# Designing a minibinder for a RelE/ParE family toxin

How can a small protein grip a surface where oily side chains lie among acidic ones? Covering the first sheds water favorably, while burying the second without a partner is costly. That was the problem posed by a helical face of a type II toxin-antitoxin RelE/ParE family toxin from Chromatiaceae.

The target sequence: MTGKPLIRRKRARRDLEEAADDYFAEGGEALELRFIDAIEHTLNLIADRPAIGSLRYAHALQRSDLRCFQAKRFPYLVFYIEFPDRIDVLRILHGRRDIPTNLQEASGDDDDF

The starting 73-residue minibinder: QDRYVLADFVIQRFVRRALRRRGRDGDEIVAEVIAPAREEFAKFRRRRRAAGRGIGARSIKSFLEEFFARYFR

Here is the predicted structure of the unmutated complex.
Amino acid sequence: MTGKPLIRRKRARRDLEEAADDYFAEGGEALELRFIDAIEHTLNLIADRPAIGSLRYAHALQRSDLRCFQAKRFPYLVFYIEFPDRIDVLRILHGRRDIPTNLQEASGDDDDF
Amino acid sequence: QDRYVLADFVIQRFVRRALRRRGRDGDEIVAEVIAPAREEFAKFRRRRRAAGRGIGARSIKSFLEEFFARYFR
Repeated sequence: MTGKPLIRRKRARRDLEEAADDYFAEGGEALELRFIDAIEHTLNLIADRPAIGSLRYAHALQRSDLRCFQAKRFPYLVFYIEFPDRIDVLRILHGRRDIPTNLQEASGDDDDF
Repeated sequence: QDRYVLADFVIQRFVRRALRRRGRDGDEIVAEVIAPAREEFAKFRRRRRAAGRGIGARSIKSFLEEFFARYFR
């Protein structure tokens, strides 16, 4: 595995802490660990093939290079940007709770929701 | 995929939780446990790789349970 380094920005690190706390409160350590494994799997996919992420929100957020990819079995999206030398993870957001409904509806004809 | 990007994230969460259960969750005590936990995890990861086994959140949790059992013996 020789892909670009994947860097989690401060806000994304904070997002993951909050999401993990939520799942721990909901279903304890077992649910929390399943969630963390799902995010880890998503990060590995992005690191291996950064082009797999959807540009669904790029236009609305005025970031033409912003991609997102949803974790398996959890309603969380990983938002990231590929640079020549690295991949930055900007946010890890709940698809329904953390993304405004009007933005979801405007881009809801994509394949990710 | 023998690399687990979020291993340190898991280690920190488990260590804080384990220390809180023991009434010892000051930031200085957490830091003092994290460093040796990271060192022992690096050895654990190398052993798993040599045995052809992957790393997941469950194996990290199991490793930390054994680490803490030795640490507070």

Every structure and binding outcome here was computed, and none was measured. Each set of replacements was made on the working design, meaning the best so far, and was kept only if it improved on it. Replacements always refer to the binder.

## R3L and L6Y

Introduced into the working design, R3L and L6Y produced a large predicted loss in binding. The binder's loop residue L6 had nestled among target R8, L16, I36, I39, E40 and L43, with a backbone hydrogen bond to E40. Tyrosine reached only I36 and E40 and lost that bond, suggesting a poor fit for its ring. Position 3 was peripheral before and after.

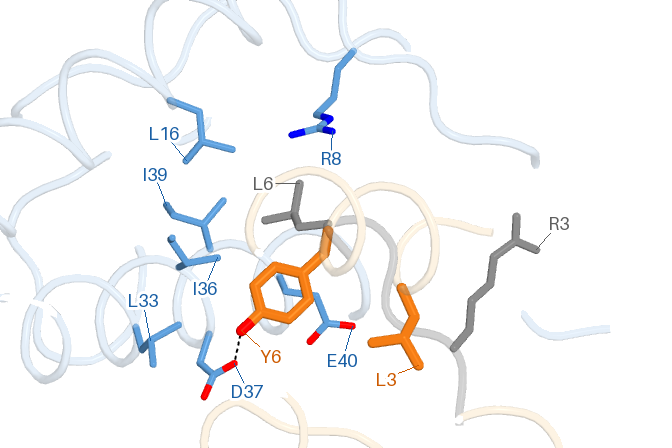
L6Y and R3L near target R8, L16, I36, I39 and E40, with old side chains gray, new ones orange and target residues blue. The close-ups each come from a single predicted structure, whose polar contacts are dashed; only those that persist from model to model count as bonds in the text.

## L6F, R13G and R17M

After L6F, R13G and R17M, the binder was predicted to bind far more loosely, and could not be placed reliably on the target. In its first helix, R13 had formed salt bridges with target E17, D21 and E32, and R17 with E29 and E32. Both charges vanished as position 6 grew bulkier, so the blame could not be divided.

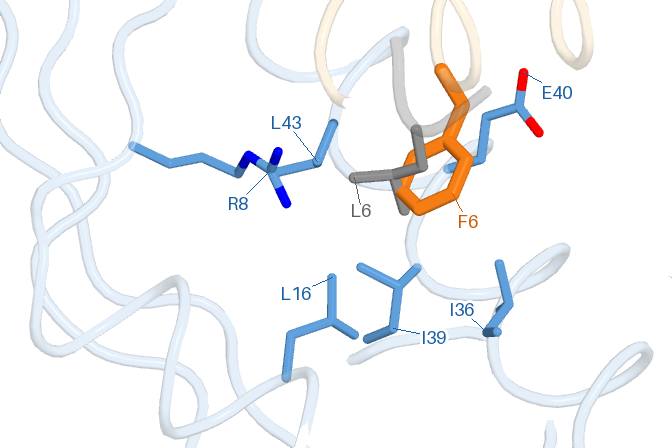
L6F with target R8, L16, I36, I39, E40 and L43.

## Y4A, K61R and F72L

Versus the working design, the Y4A, K61R and F72L variant was predicted to be the weaker binder. Alanine lacked the hydrogen bond from binder Y4 to target D37, though its backbone bonded to E40. In the third helix, R61 kept lysine's contact with target L33 but lost its salt bridge to E29. Either loss could have mattered; position 72 made no lasting contact.

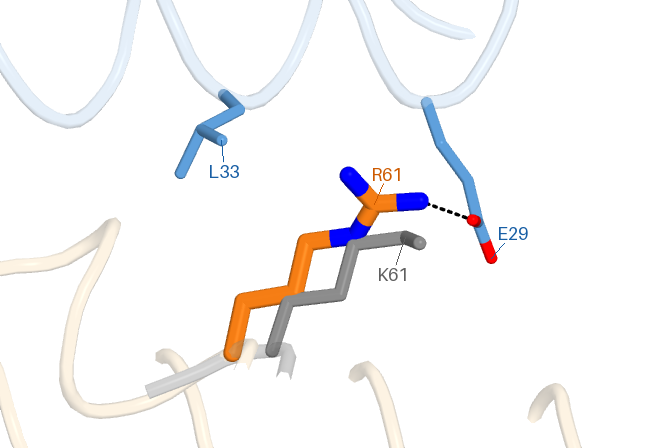
K61R beside target E29 and L33.

## L6V, F9W and R17I

L6V, F9W and R17I together appeared highly detrimental to predicted binding, leaving no trustworthy model of the complex. Binder F9 had rested against target L16, E17, A20 and I36. Tryptophan may have crowded that patch while valine underfilled its neighbor, and isoleucine could not supply a salt bridge.

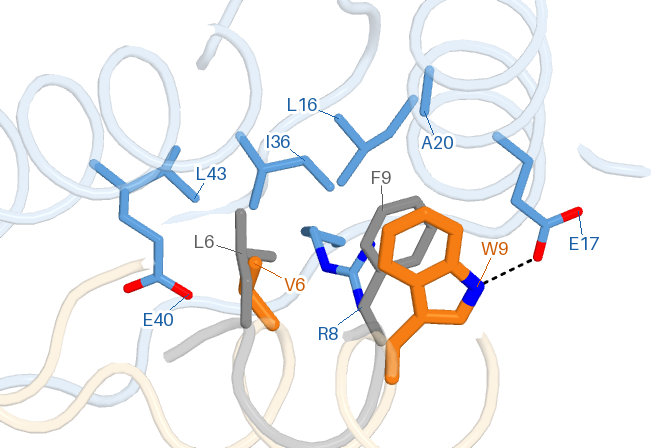
L6V and F9W among target R8, L16, E17, A20, I36, E40 and L43.

## Y4S and F9I

Given Y4S and F9I, the variant was expected to fall far short of the working design. Serine hydrogen-bonded to target E40 instead of D37, and isoleucine retained only L16 from phenylalanine's patch. The binder's L6 also slipped from target R8 and L43, as though the smaller side chains had unseated the loop.

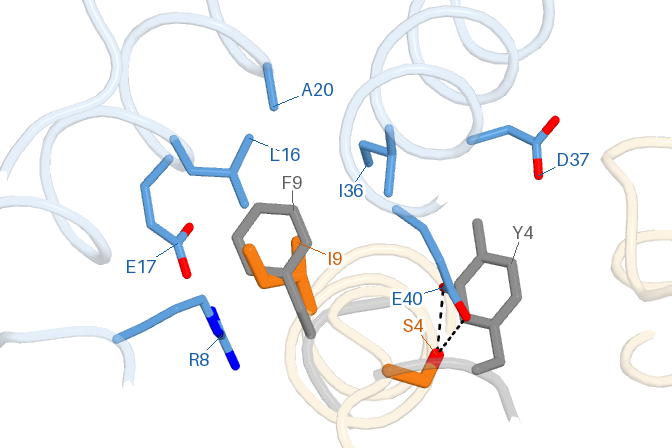
F9I and Y4S near target L16, E17, A20, I36, D37 and E40.

## V5Y and K61R

Added to the working design, V5Y and K61R produced a predicted gain in binding, and both were kept. Valine had touched target L43 and made a backbone hydrogen bond to E40. Tyrosine preserved both and spread across the target's L6, E40, N44 and A47. Since R61 simply reproduced lysine's contacts this time, the broad ring was the likelier cause, though it was not tested alone.

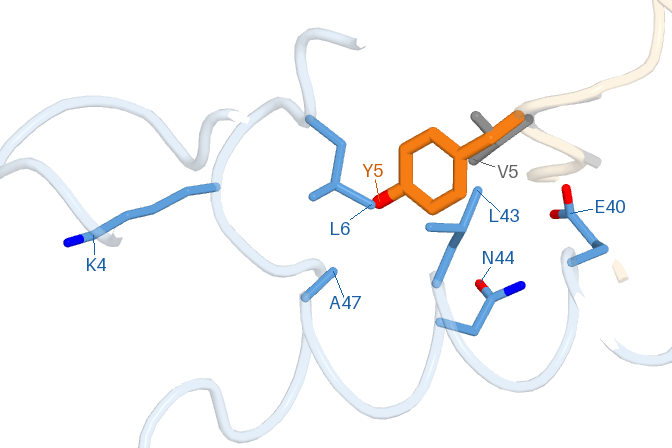
V5Y against target L6, E40, L43, N44 and A47.

## V15T, G56D and R58Q

After V15T, G56D and R58Q, the binder was predicted to bind more tightly, and these replacements were carried forward. Their own contacts did not explain it: position 15 stayed off the target, position 58 still grazed L33 and D37, and D56 put a negative charge near target D37. The benefit may have been indirect, since binder F14 now lay against target E29 and L33, and binder A57 reached I36.

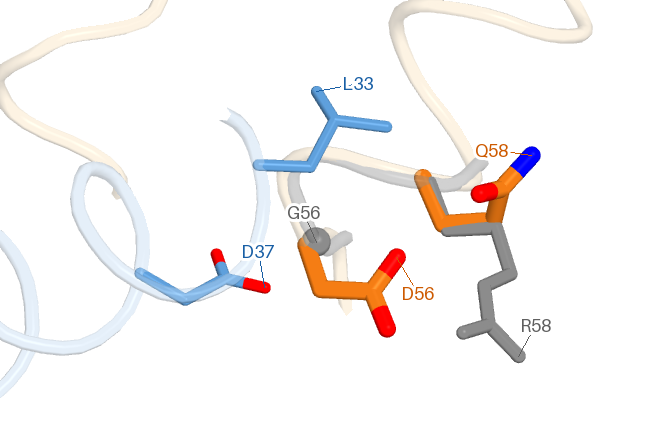
R58Q and G56D near target L33 and D37.

## Q1N, Q12E and R21A

Against the working design, the Q1N, Q12E and R21A variant was modelled as the stronger binder, and it took over. The new N1 only brushed target N44, while positions 12 and 21 in the first helix had no steady contact before or after. The interface offered no clear explanation.

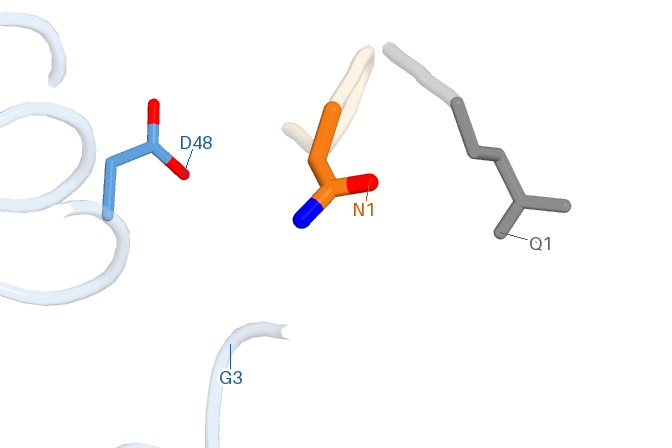
Q1N near target G3 and D48.

## R45A and G54P

R45A and G54P appeared inconsequential for predicted binding and were set aside. These positions, in the second helix and the following loop, did not engage the target with either old or new side chains.

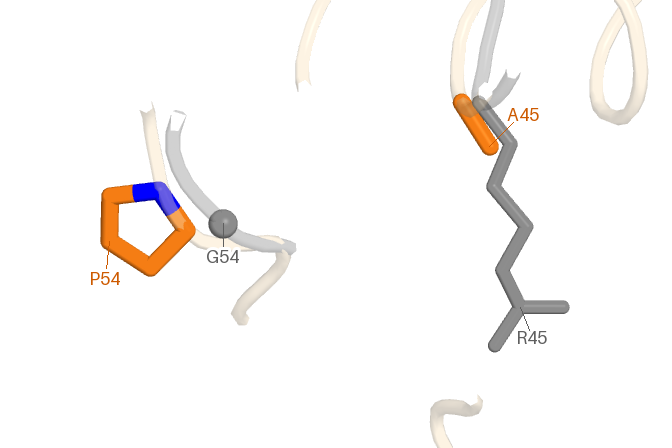
R45A and G54P, with no target residue close enough to draw.

## D2P, A37G and S62D

Given D2P, A37G and S62D, the variant was expected to fall short of the working design. None of these positions held a lasting target contact, so the cause was unclear. Glycine can destabilize a helix, which offered one possibility.

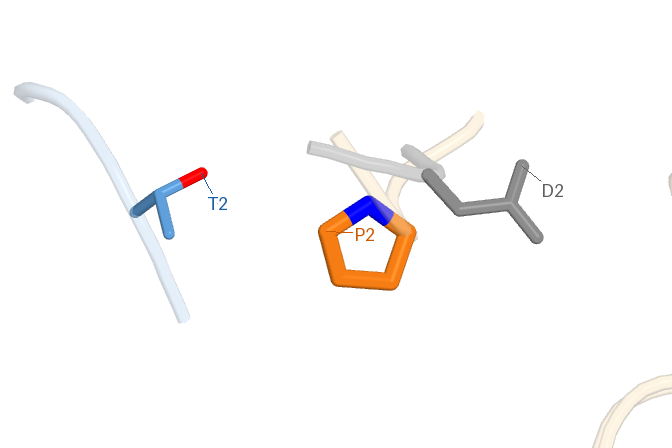
D2P near target T2.

## Y5P, L6N and A57H

Placed in the working design, Y5P, L6N and A57H produced a large predicted loss in binding. Proline, which has no backbone NH to donate, touched only target R8. Polar asparagine kept I36 and E40 nearby but abandoned L16, I39 and L43, and both loop backbone bonds to E40 disappeared. Binder A57 had sat against target L33 and I36, its backbone bonded to D37; histidine met E29 and A30 instead.

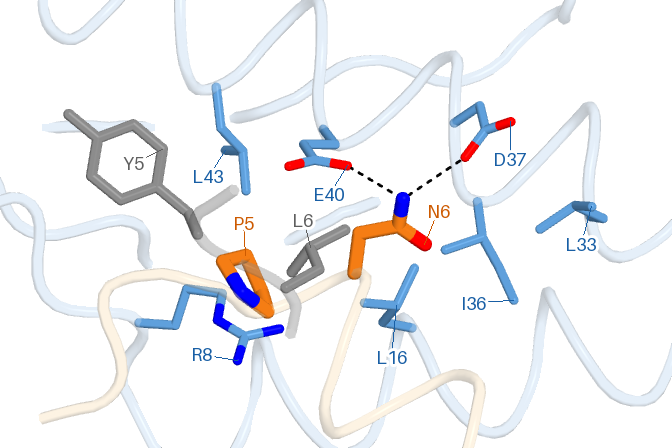
L6N and Y5P near target R8, L16, I36, E40 and L43.

## E39R and R73A

After E39R and R73A, the binder was expected to bind as before, so neither was kept. The charge reversal in the second helix and the trimmed final residue both lay outside the interface.

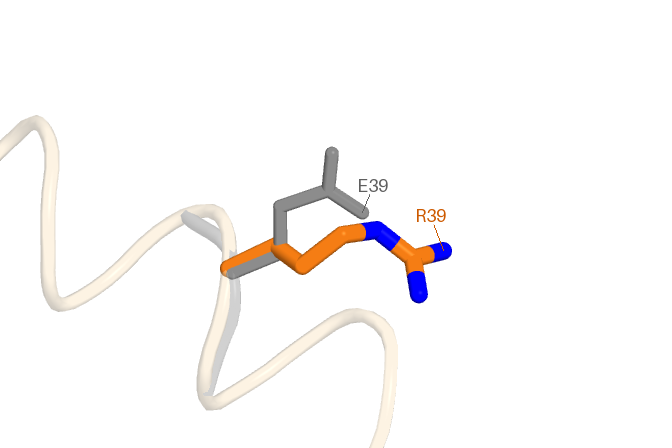
E39R, with no target residue near enough to show.

## P36A and R49Q

Versus the working design, the P36A and R49Q variant was predicted to be an equally good binder, and it was not adopted. Neither second-helix position engaged the target. Elsewhere, binder F14 gained contact with target E32 while binder R61 lost its packing against E29.

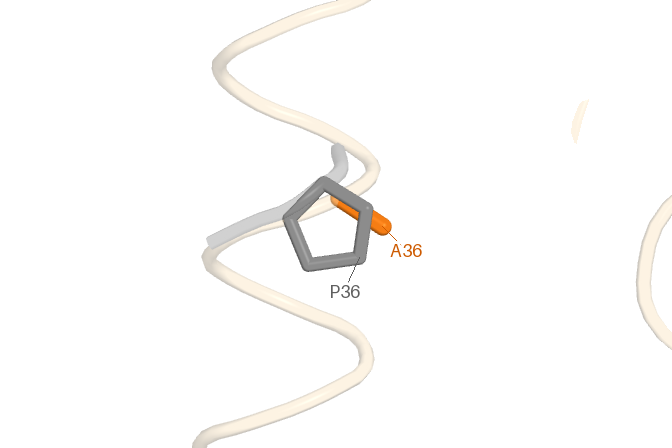
P36A, with no target residue within drawing range.

## R3H, R13Q and R61V

R3H, R13Q and R61V appeared detrimental to predicted binding. Glutamine still hydrogen-bonded to target D21 and E32, but lacked arginine's charge and its link to E17. Valine kept target L33 but lost E29, and binder R17's salt bridge to E29 also broke. Position 3 remained marginal, so weaker charge pairing was the plausible cause.

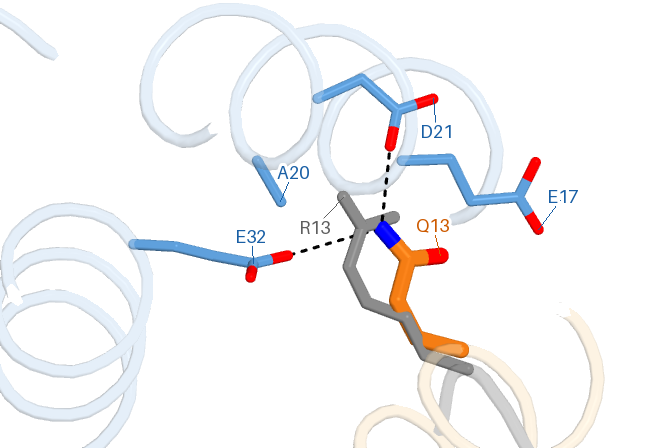
R13Q facing target E17, A20, D21 and E32.

## Y4F and R13T

Given Y4F and R13T, the variant was expected to trail the working design by a wide margin. Phenylalanine still leaned on target E40 but had no hydroxyl for D37. Short, neutral threonine scarcely reached target E32, leaving arginine's salt bridges unreplaced. Binder F14 and A57 also lost touch with target L33.

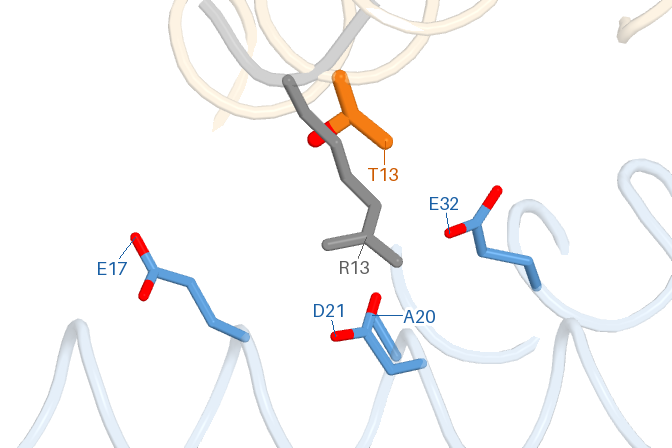
R13T opposite target E17, A20, D21 and E32.

## N1T, Y5V and A57L

Introduced into the working design, N1T, Y5V and A57L produced a large predicted loss in binding. Valine surrendered tyrosine's reach to target L6, N44 and A47. Leucine at 57 touched target L33 and D37 but lost I36 and the backbone bond, perhaps by holding the helix away. Position 1 lost only a glancing contact.

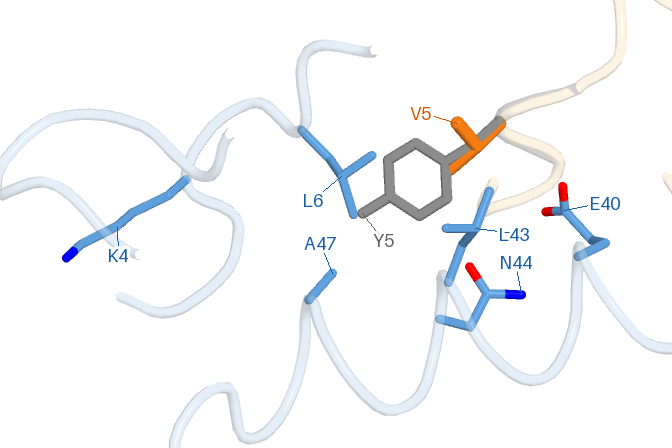
Y5V beside target L6, E40, L43, N44 and A47.

## What the predictions favored

The best design carried Q1N, V5Y, Q12E, V15T, R21A, G56D, R58Q and K61R. It was predicted to bind far better than the start, with a confidently modelled interface.

Its sequence: NDRYYLADFVIERFTRRALRARGRDGDEIVAEVIAPAREEFAKFRRRRRAAGRGIDAQSIRSFLEEFFARYFR

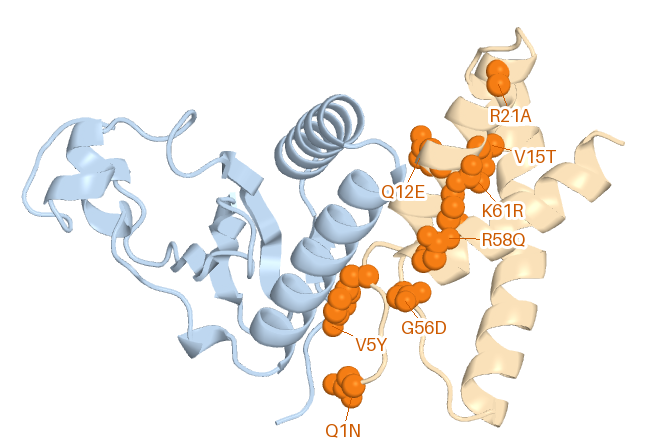
The final complex, with the target pale blue, the binder pale orange and changed side chains as orange spheres.

Because replacements came in groups, each preference was an inference. In the binder's opening loop, the predictions favored tyrosine at 4 to bond with target D37, a broad ring at 5 over L43, N44 and A47, and leucine at 6 against L16, I39 and L43, with backbone bonds to E40. Binder F9, V10, F14 and a small A57 covered the oily patch of target L16, L33 and I36.

The target's acids were best met by long, positive side chains: R13 for E17, D21 and E32, R17 for E29 and E32, and arginine or lysine at 61 for E29. The predictions argued against neutralizing those positions, resizing 6 or 9, putting a polar residue at 6, removing the tyrosines, or enlarging 57.